The target is a SinR-like protein from Enterobacterales.

Target sequence: MARYIITYDLVNRKDYGPLIERIKKYRKWAHPLESVWIVMTDDSATKIRDDLKNCLDNDDKVLVMKTTQGASWSGLNNNVSEWIKNNPAS

Starting nanobody, numbered sequentially along its chain: QVQLVESGGGLVQAGGSLRLSCAASGSIVSTNGNGWYRQAPGKQRELVATIFTDGYTYYADSVKGRFTISRDNAKNTVYLQMNSLKPEDTAVYYCRHLYSNDDDAVFYWGQGTQVTVSS

Every structure here is computed, and every effect on binding is a prediction drawn from the modelled interface rather than a measurement.

The first mutant changes the binder's Y to F at position 58 in CDR2 and L to A at position 98 in CDR3. Y58 rests against target P18 and E21, and L98 against target D50, K53 and N54. Predicted binding is weaker, and the starting design remains the parent. The mutant cannot be placed reliably, so the cost may lie in the lost hydroxyl, the shortened aliphatic side chain or both.

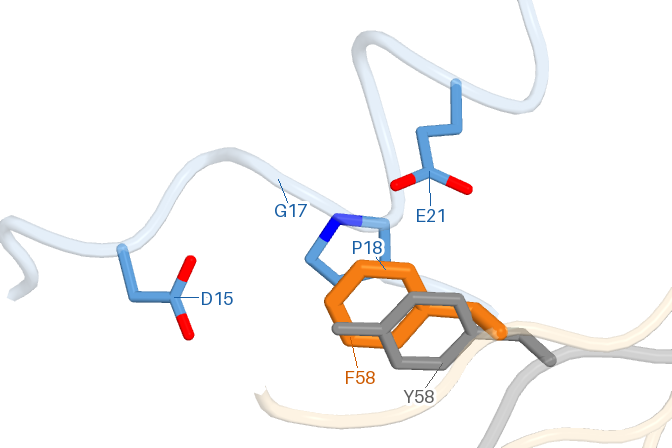
Y to F at binder position 58 near target P18 and E21, with the old side chain gray, the new one orange and target residues blue. Throughout, dashed lines are the polar contacts of just the one model drawn; only those that persist from model to model count as bonds in the text.

The next mutant has Y to G at position 56 in CDR2 and N to L at position 101 in CDR3. Y56 hydrogen-bonds to target E21 and lies against R22 and K25, while N101 bonds to target R49 through its backbone. The modelled interface deteriorates, and no dependable pose emerges. Removing a whole aromatic side chain is the likelier cause, since leucine can still offer a backbone bond.

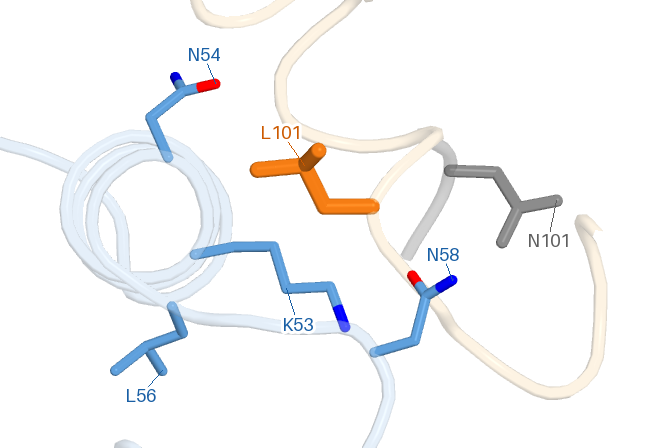
N to L at position 101, overlaid on the parent's pose, with target K53, N54, L56 and N58.

D to N at position 54 in CDR2 is paired with L to Q at position 98. The aspartate forms a salt bridge with target R22, and the leucine covers target D50, K53 and N54. The predicted effect is negative, with the binding mode uncertain. Either the lost charge or a polar amide in place of nonpolar packing could be responsible.

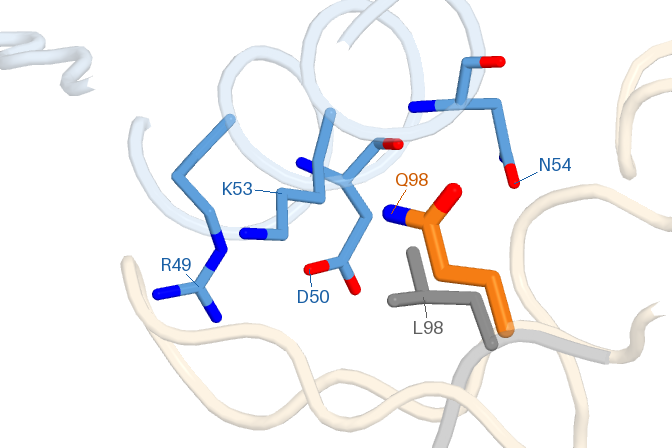
L to Q at position 98, overlaid on the parent's pose, with target R49, D50, K53 and N54.

T to Y at position 50 replaces a CDR2 residue that only grazes target N54. Predicted binding is essentially unchanged, so the parent stays. The tyrosine lies against target N54 and C55 and hydrogen-bonds to the N54 backbone, but the cost of accommodating a large ring may offset these contacts.

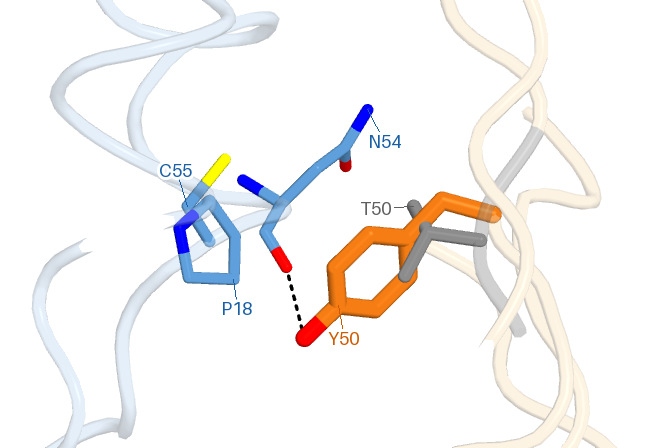
T to Y at position 50, with target P18, N54 and C55.

Another mutant combines F to Q at position 52 in CDR2 with D to G at position 102 in CDR3. F52 sits among target R22, D51, N54 and C55, and D102 hydrogen-bonds to target T46. Predicted binding weakens, and the model settles on no clear arrangement. Glutamine probably replaces the ring's broad surface poorly, though the glycine may also contribute.

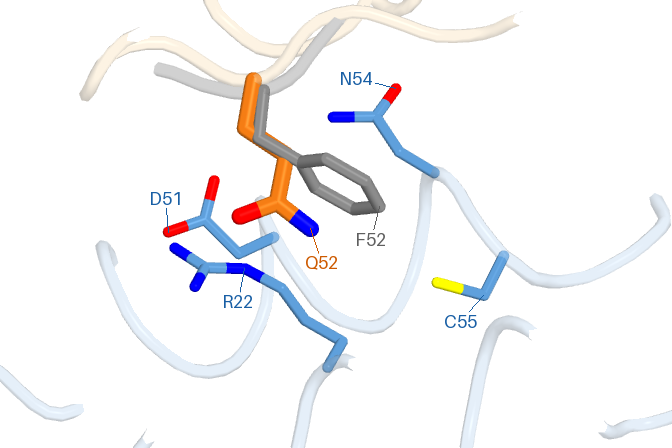
F to Q at position 52, overlaid on the parent's pose, with target R22, D51, N54 and C55.

The threonine that grazes target N54 is changed again, with T to I at position 50. The modelled interface improves, and this mutant becomes the parent. Isoleucine nestles against target N54 and C55, and binder R96 gains a salt bridge to target D57. A medium-sized aliphatic side chain seems to fill this space without the bulk of tyrosine.

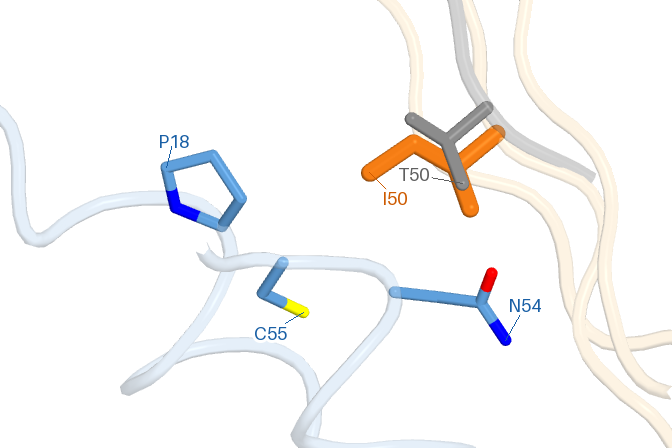
T to I at position 50, with target P18, N54 and C55.

I to V at position 50 takes one carbon from the side chain touching target N54 and C55. The predicted effect is negative. Valine makes only faint contact with N54, as threonine did, which suggests that branching alone is not enough and reach matters.

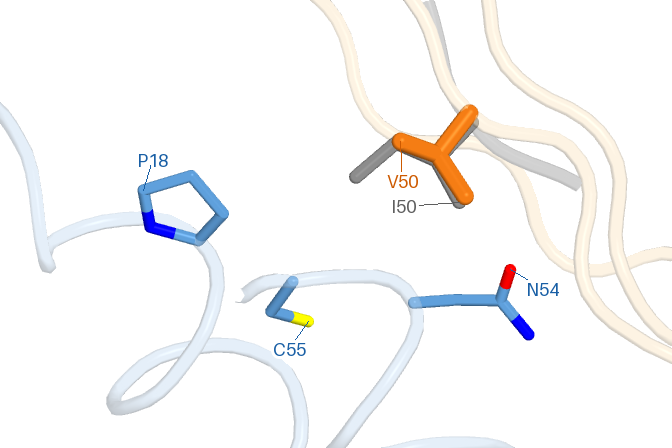
I to V at position 50, with target P18, N54 and C55.

D to T at position 54 comes with R to N at position 96 in CDR3. Binder D54 pairs with target R22, while R96 pairs with target D57 and hydrogen-bonds to the target backbone at N54 and L56. Predicted binding is far weaker, without a trustworthy pose. Asparagine lacks arginine's length and charge, a plausible cause, although both mutations remove a salt bridge.

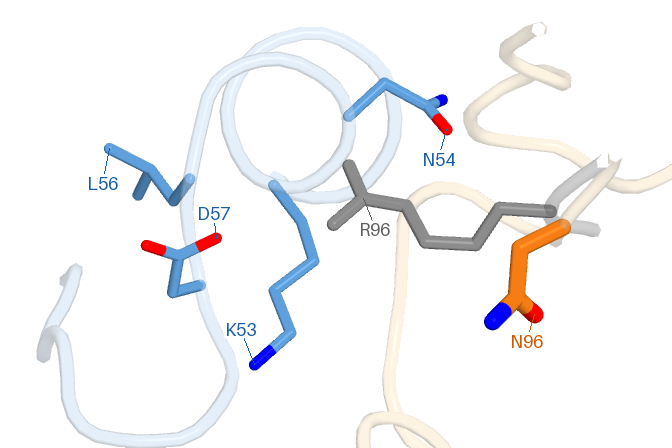
R to N at position 96, overlaid on the parent's pose, with target K53, N54, L56 and D57.

The next mutations are N to G at position 32 in CDR1 and T to S at position 53 in CDR2. N32 touches and hydrogen-bonds to target D50, and its backbone bonds to target N54. T53 hydrogen-bonds to target D51. Predicted binding is stronger, and both mutations enter the parent.

G32 keeps only the backbone bond, and S53 just brushes target K47 and D51. Binder D54 gains a salt bridge to target K47 and F107 a backbone bond to target N58, while A105 loses touch with target K53. The smaller residues may let the loops settle closer, but neither can be credited alone.

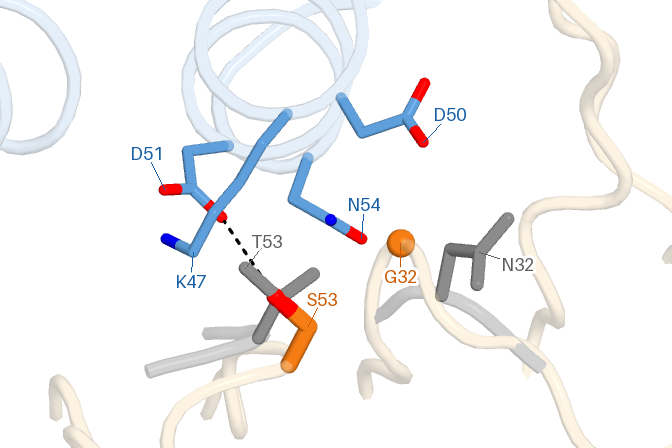
N to G at position 32 and T to S at position 53, with target K47, D50, D51 and N54.

I to T at position 50 is combined with D to E at position 102, altering the residues that meet target N54 and C55 and bond to target T46, respectively. The modelled interface deteriorates. Threonine scarcely reaches N54, glutamate only skims target T46 and R49, and binder F107 loses its bond to target N58. The earlier single mutants point to the loss of isoleucine as the likely cause.

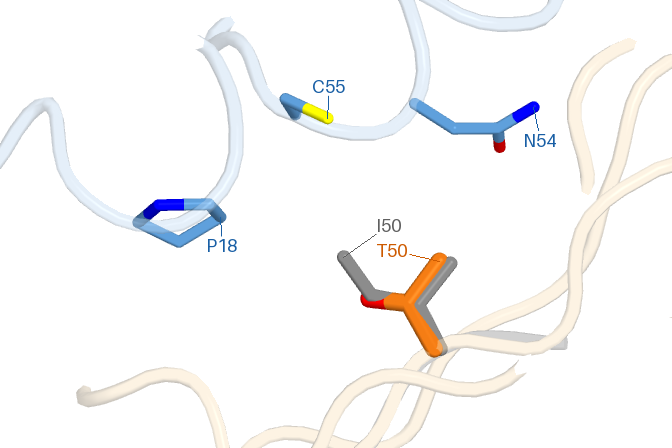
I to T at position 50, with target P18, N54 and C55.

Two aromatics change together, Y to K at position 58 and F to I at position 107 in CDR3. Y58 covers target P18 and E21, while F107 lies against target K53, N54 and N58 and bonds to N58 through its backbone. The predicted effect is strongly negative, and the complex is left ill-defined. Flat rings may matter at either site or both.

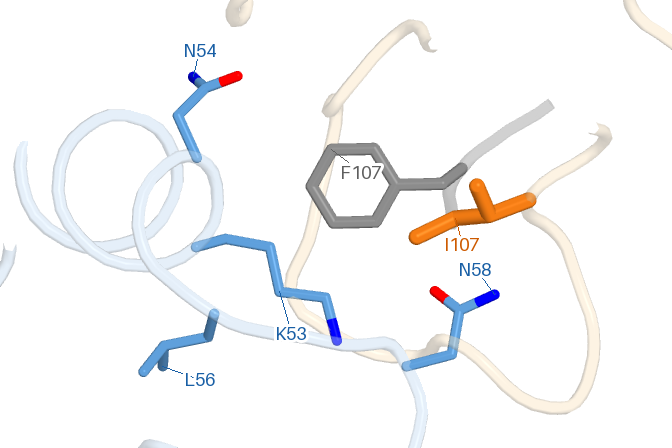
F to I at position 107, overlaid on the parent's pose, with target K53, N54, L56 and N58.

D to E at position 54 and D to E at position 102 lengthen two acids. The first bridges target R22 and K47 near the like-charged D51, and the second bonds to target T46. The predicted effect is neutral, and the aspartates stay. E54 keeps both bridges and the acidic neighbour, while E102 has only marginal contact with target T46 and R49. The T46 bond appears to count for little.

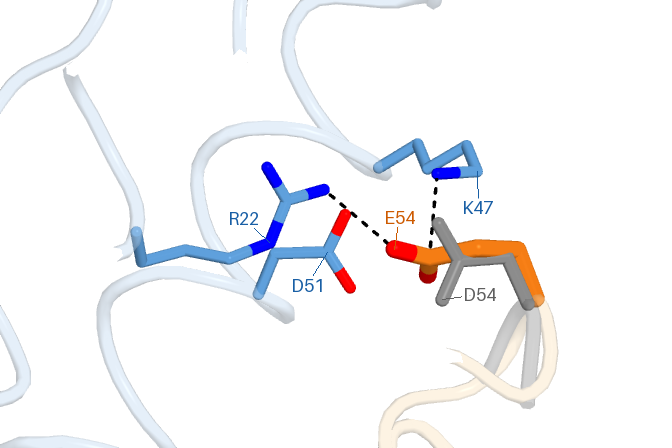
D to E at position 54, with target R22, K47 and D51.

G to T at position 33 in CDR1 accompanies A to R at position 105 in CDR3. G33 lightly touches target N54, and A105 rests on target R49. The modelled interface deteriorates sharply, leaving no reliable structure. Threonine may crowd a tight spot, or the new arginine may be repelled by target R49 and K53.

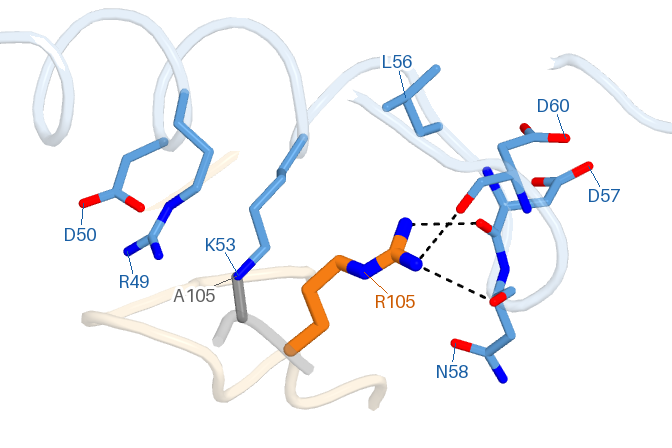
A to R at position 105, with target R49, D50, K53 and neighbouring residues.

D to N at position 54, now alone, removes the charge that pairs with target R22 and K47. Predicted binding stays about the same, and the parent keeps its aspartate. Asparagine makes only slight contact with either residue, but relief of repulsion from target D51 may compensate. In hindsight, L to Q at position 98 is the likelier liability in the earlier pairing.

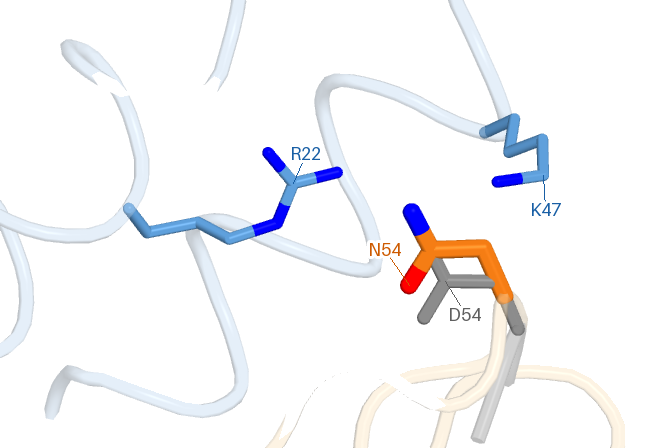
D to N at position 54, with target R22 and K47.

N to L at position 101 also returns alone, at a residue whose backbone bonds to target R49. The predicted effect is positive, and leucine joins the parent. That bond persists, and target R49 gains hydrogen bonds from binder S100 and the backbones of D102 and D104. Binder A105 loses contact with R49, and F107 loses its contact with target N54 and its bond to N58. The leucine side chain shows no contact of its own, so it probably acts by reshaping CDR3.

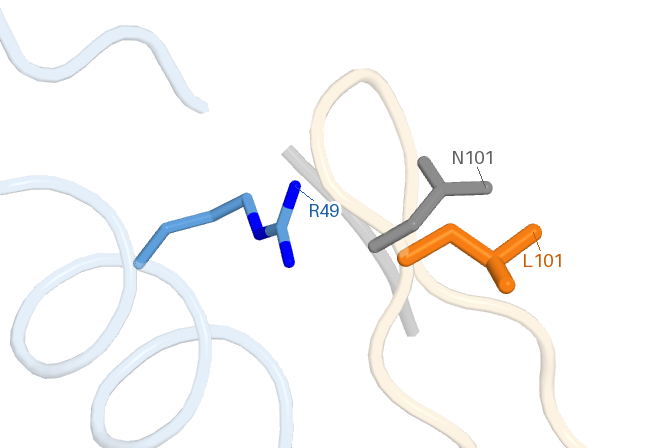
N to L at position 101, with target R49.

D to Y at position 54 and Y to W at position 56 enlarge two CDR2 residues. Binder D54 bridges target R22 and K47, and Y56 bonds to target E21 while lying against R22 and K25. Predicted binding is much weaker, and the pose is unresolved. Since the charge at 54 seems dispensable, excess bulk at either position or loss of the tyrosine's bond is more likely to blame.

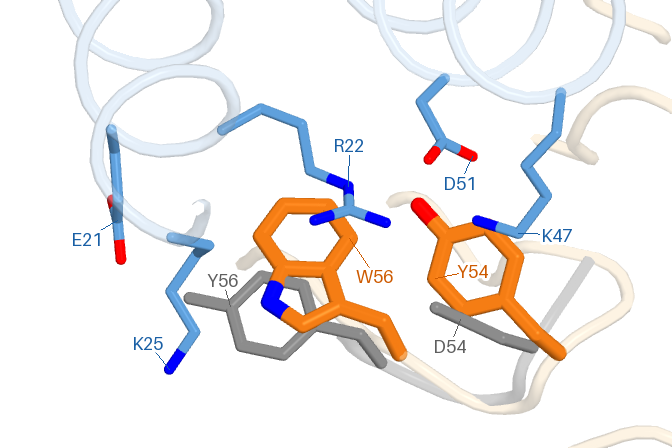
D to Y at position 54 and Y to W at position 56, overlaid on the parent's pose, with target E21, R22, K25, K47 and D51.

G to N at position 32 and L to N at position 101 restore two starting residues, at sites whose backbones bond to target N54 and R49, respectively. The modelled interface deteriorates. Both bonds survive, N32 touches target D50 again, and F107 regains target N54. However, binder D54 loses its bridge to target K47, and D102 and D104 release target R49. This fits the idea that these positions influence how the loops sit.

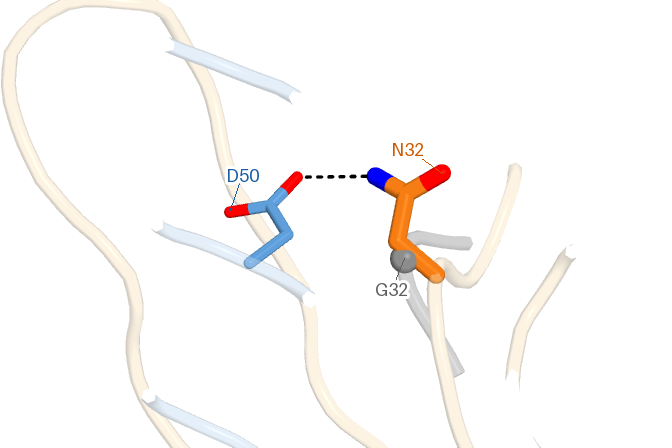
G to N at position 32, with target D50.

I to N at position 28 in CDR1 and Y to E at position 99 in CDR3 replace residues with no consistent target contact. Predicted binding is stronger, and the pair is carried forward. Neither new residue makes a lasting contact either, so the contacts do not explain the gain.

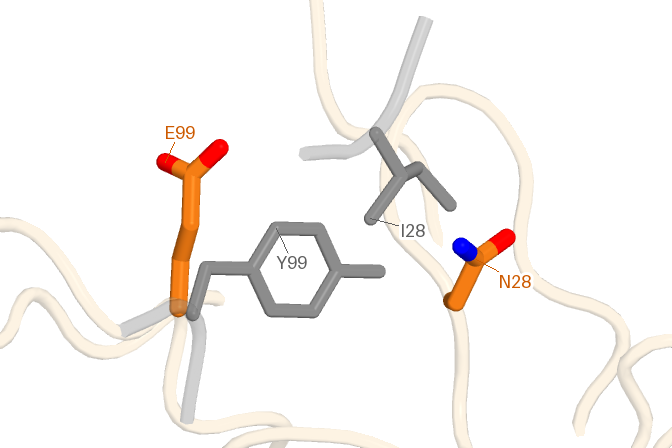
I to N at position 28 and Y to E at position 99, with the old binder overlaid on the new pose and no target residue close enough to draw.

G to W at position 33 is joined by L to V at position 98. The glycine grazes target N54, and the leucine rests against target D50, K53 and N54. The predicted effect is severely negative, with no credible placement of the binder. Tryptophan may not fit and valine may fall short, but their effects cannot be separated.

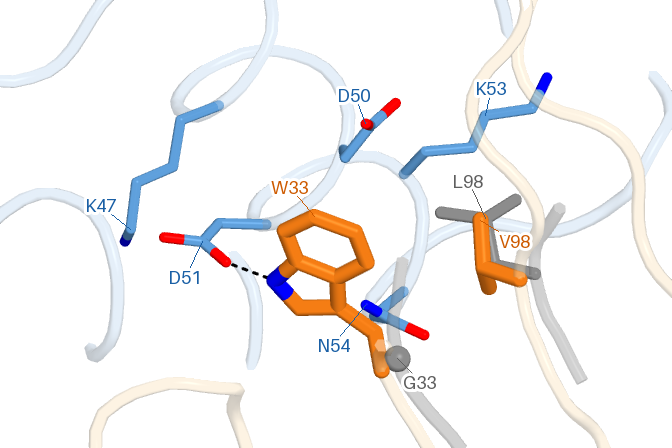
G to W at position 33 and L to V at position 98, with target K47, D50, D51, K53 and N54.

The best design overall carries I to N at position 28, N to G at 32, T to I at 50, T to S at 53, Y to E at 99 and N to L at 101. Its predicted binding is far stronger than that of the starting nanobody, and its interface is modelled with confidence.

Final sequence: QVQLVESGGGLVQAGGSLRLSCAASGSNVSTGGNGWYRQAPGKQRELVAIIFSDGYTYYADSVKGRFTISRDNAKNTVYLQMNSLKPEDTAVYYCRHLESLDDDAVFYWGQGTQVTVSS

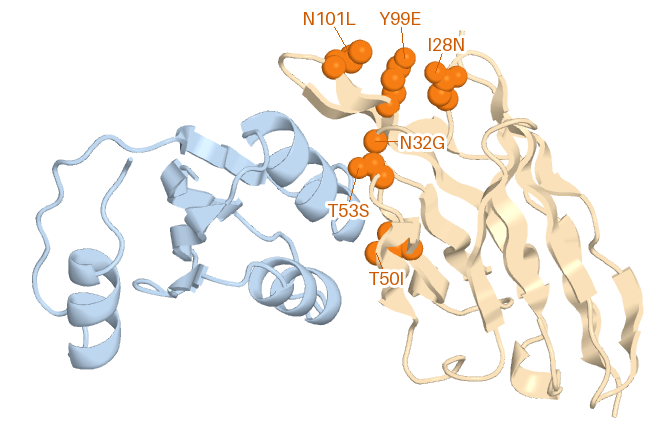
The final complex, with the target pale blue, the binder pale orange and side chains that differ from the start as orange spheres.

The predictions favor a binder that covers the target's helical surface at P18 to K25 and K47 to C55, along with the adjoining loop through N58. Around target N54 and C55, they favor isoleucine at binder position 50, where valine and threonine seem too short and tyrosine offers no gain over threonine. For target R49, they favor a CDR3 that presents its backbone for hydrogen bonding, helped by leucine at 101. The small pair G32 and S53 is also preferred, as are N28 and E99 together, while position 54 accepts aspartate, glutamate or asparagine.

The rest of the modelled interface rests largely on the binder's aromatic F52, Y56, Y58 and F107, its aliphatic L98, and R96, which reaches the target backbone. Every mutant altering one of these fares worse, though always with a second mutation present. With that caveat, the predictions favor keeping them, and avoiding larger residues at 33, arginine at 105 and added bulk at 54 and 56 together.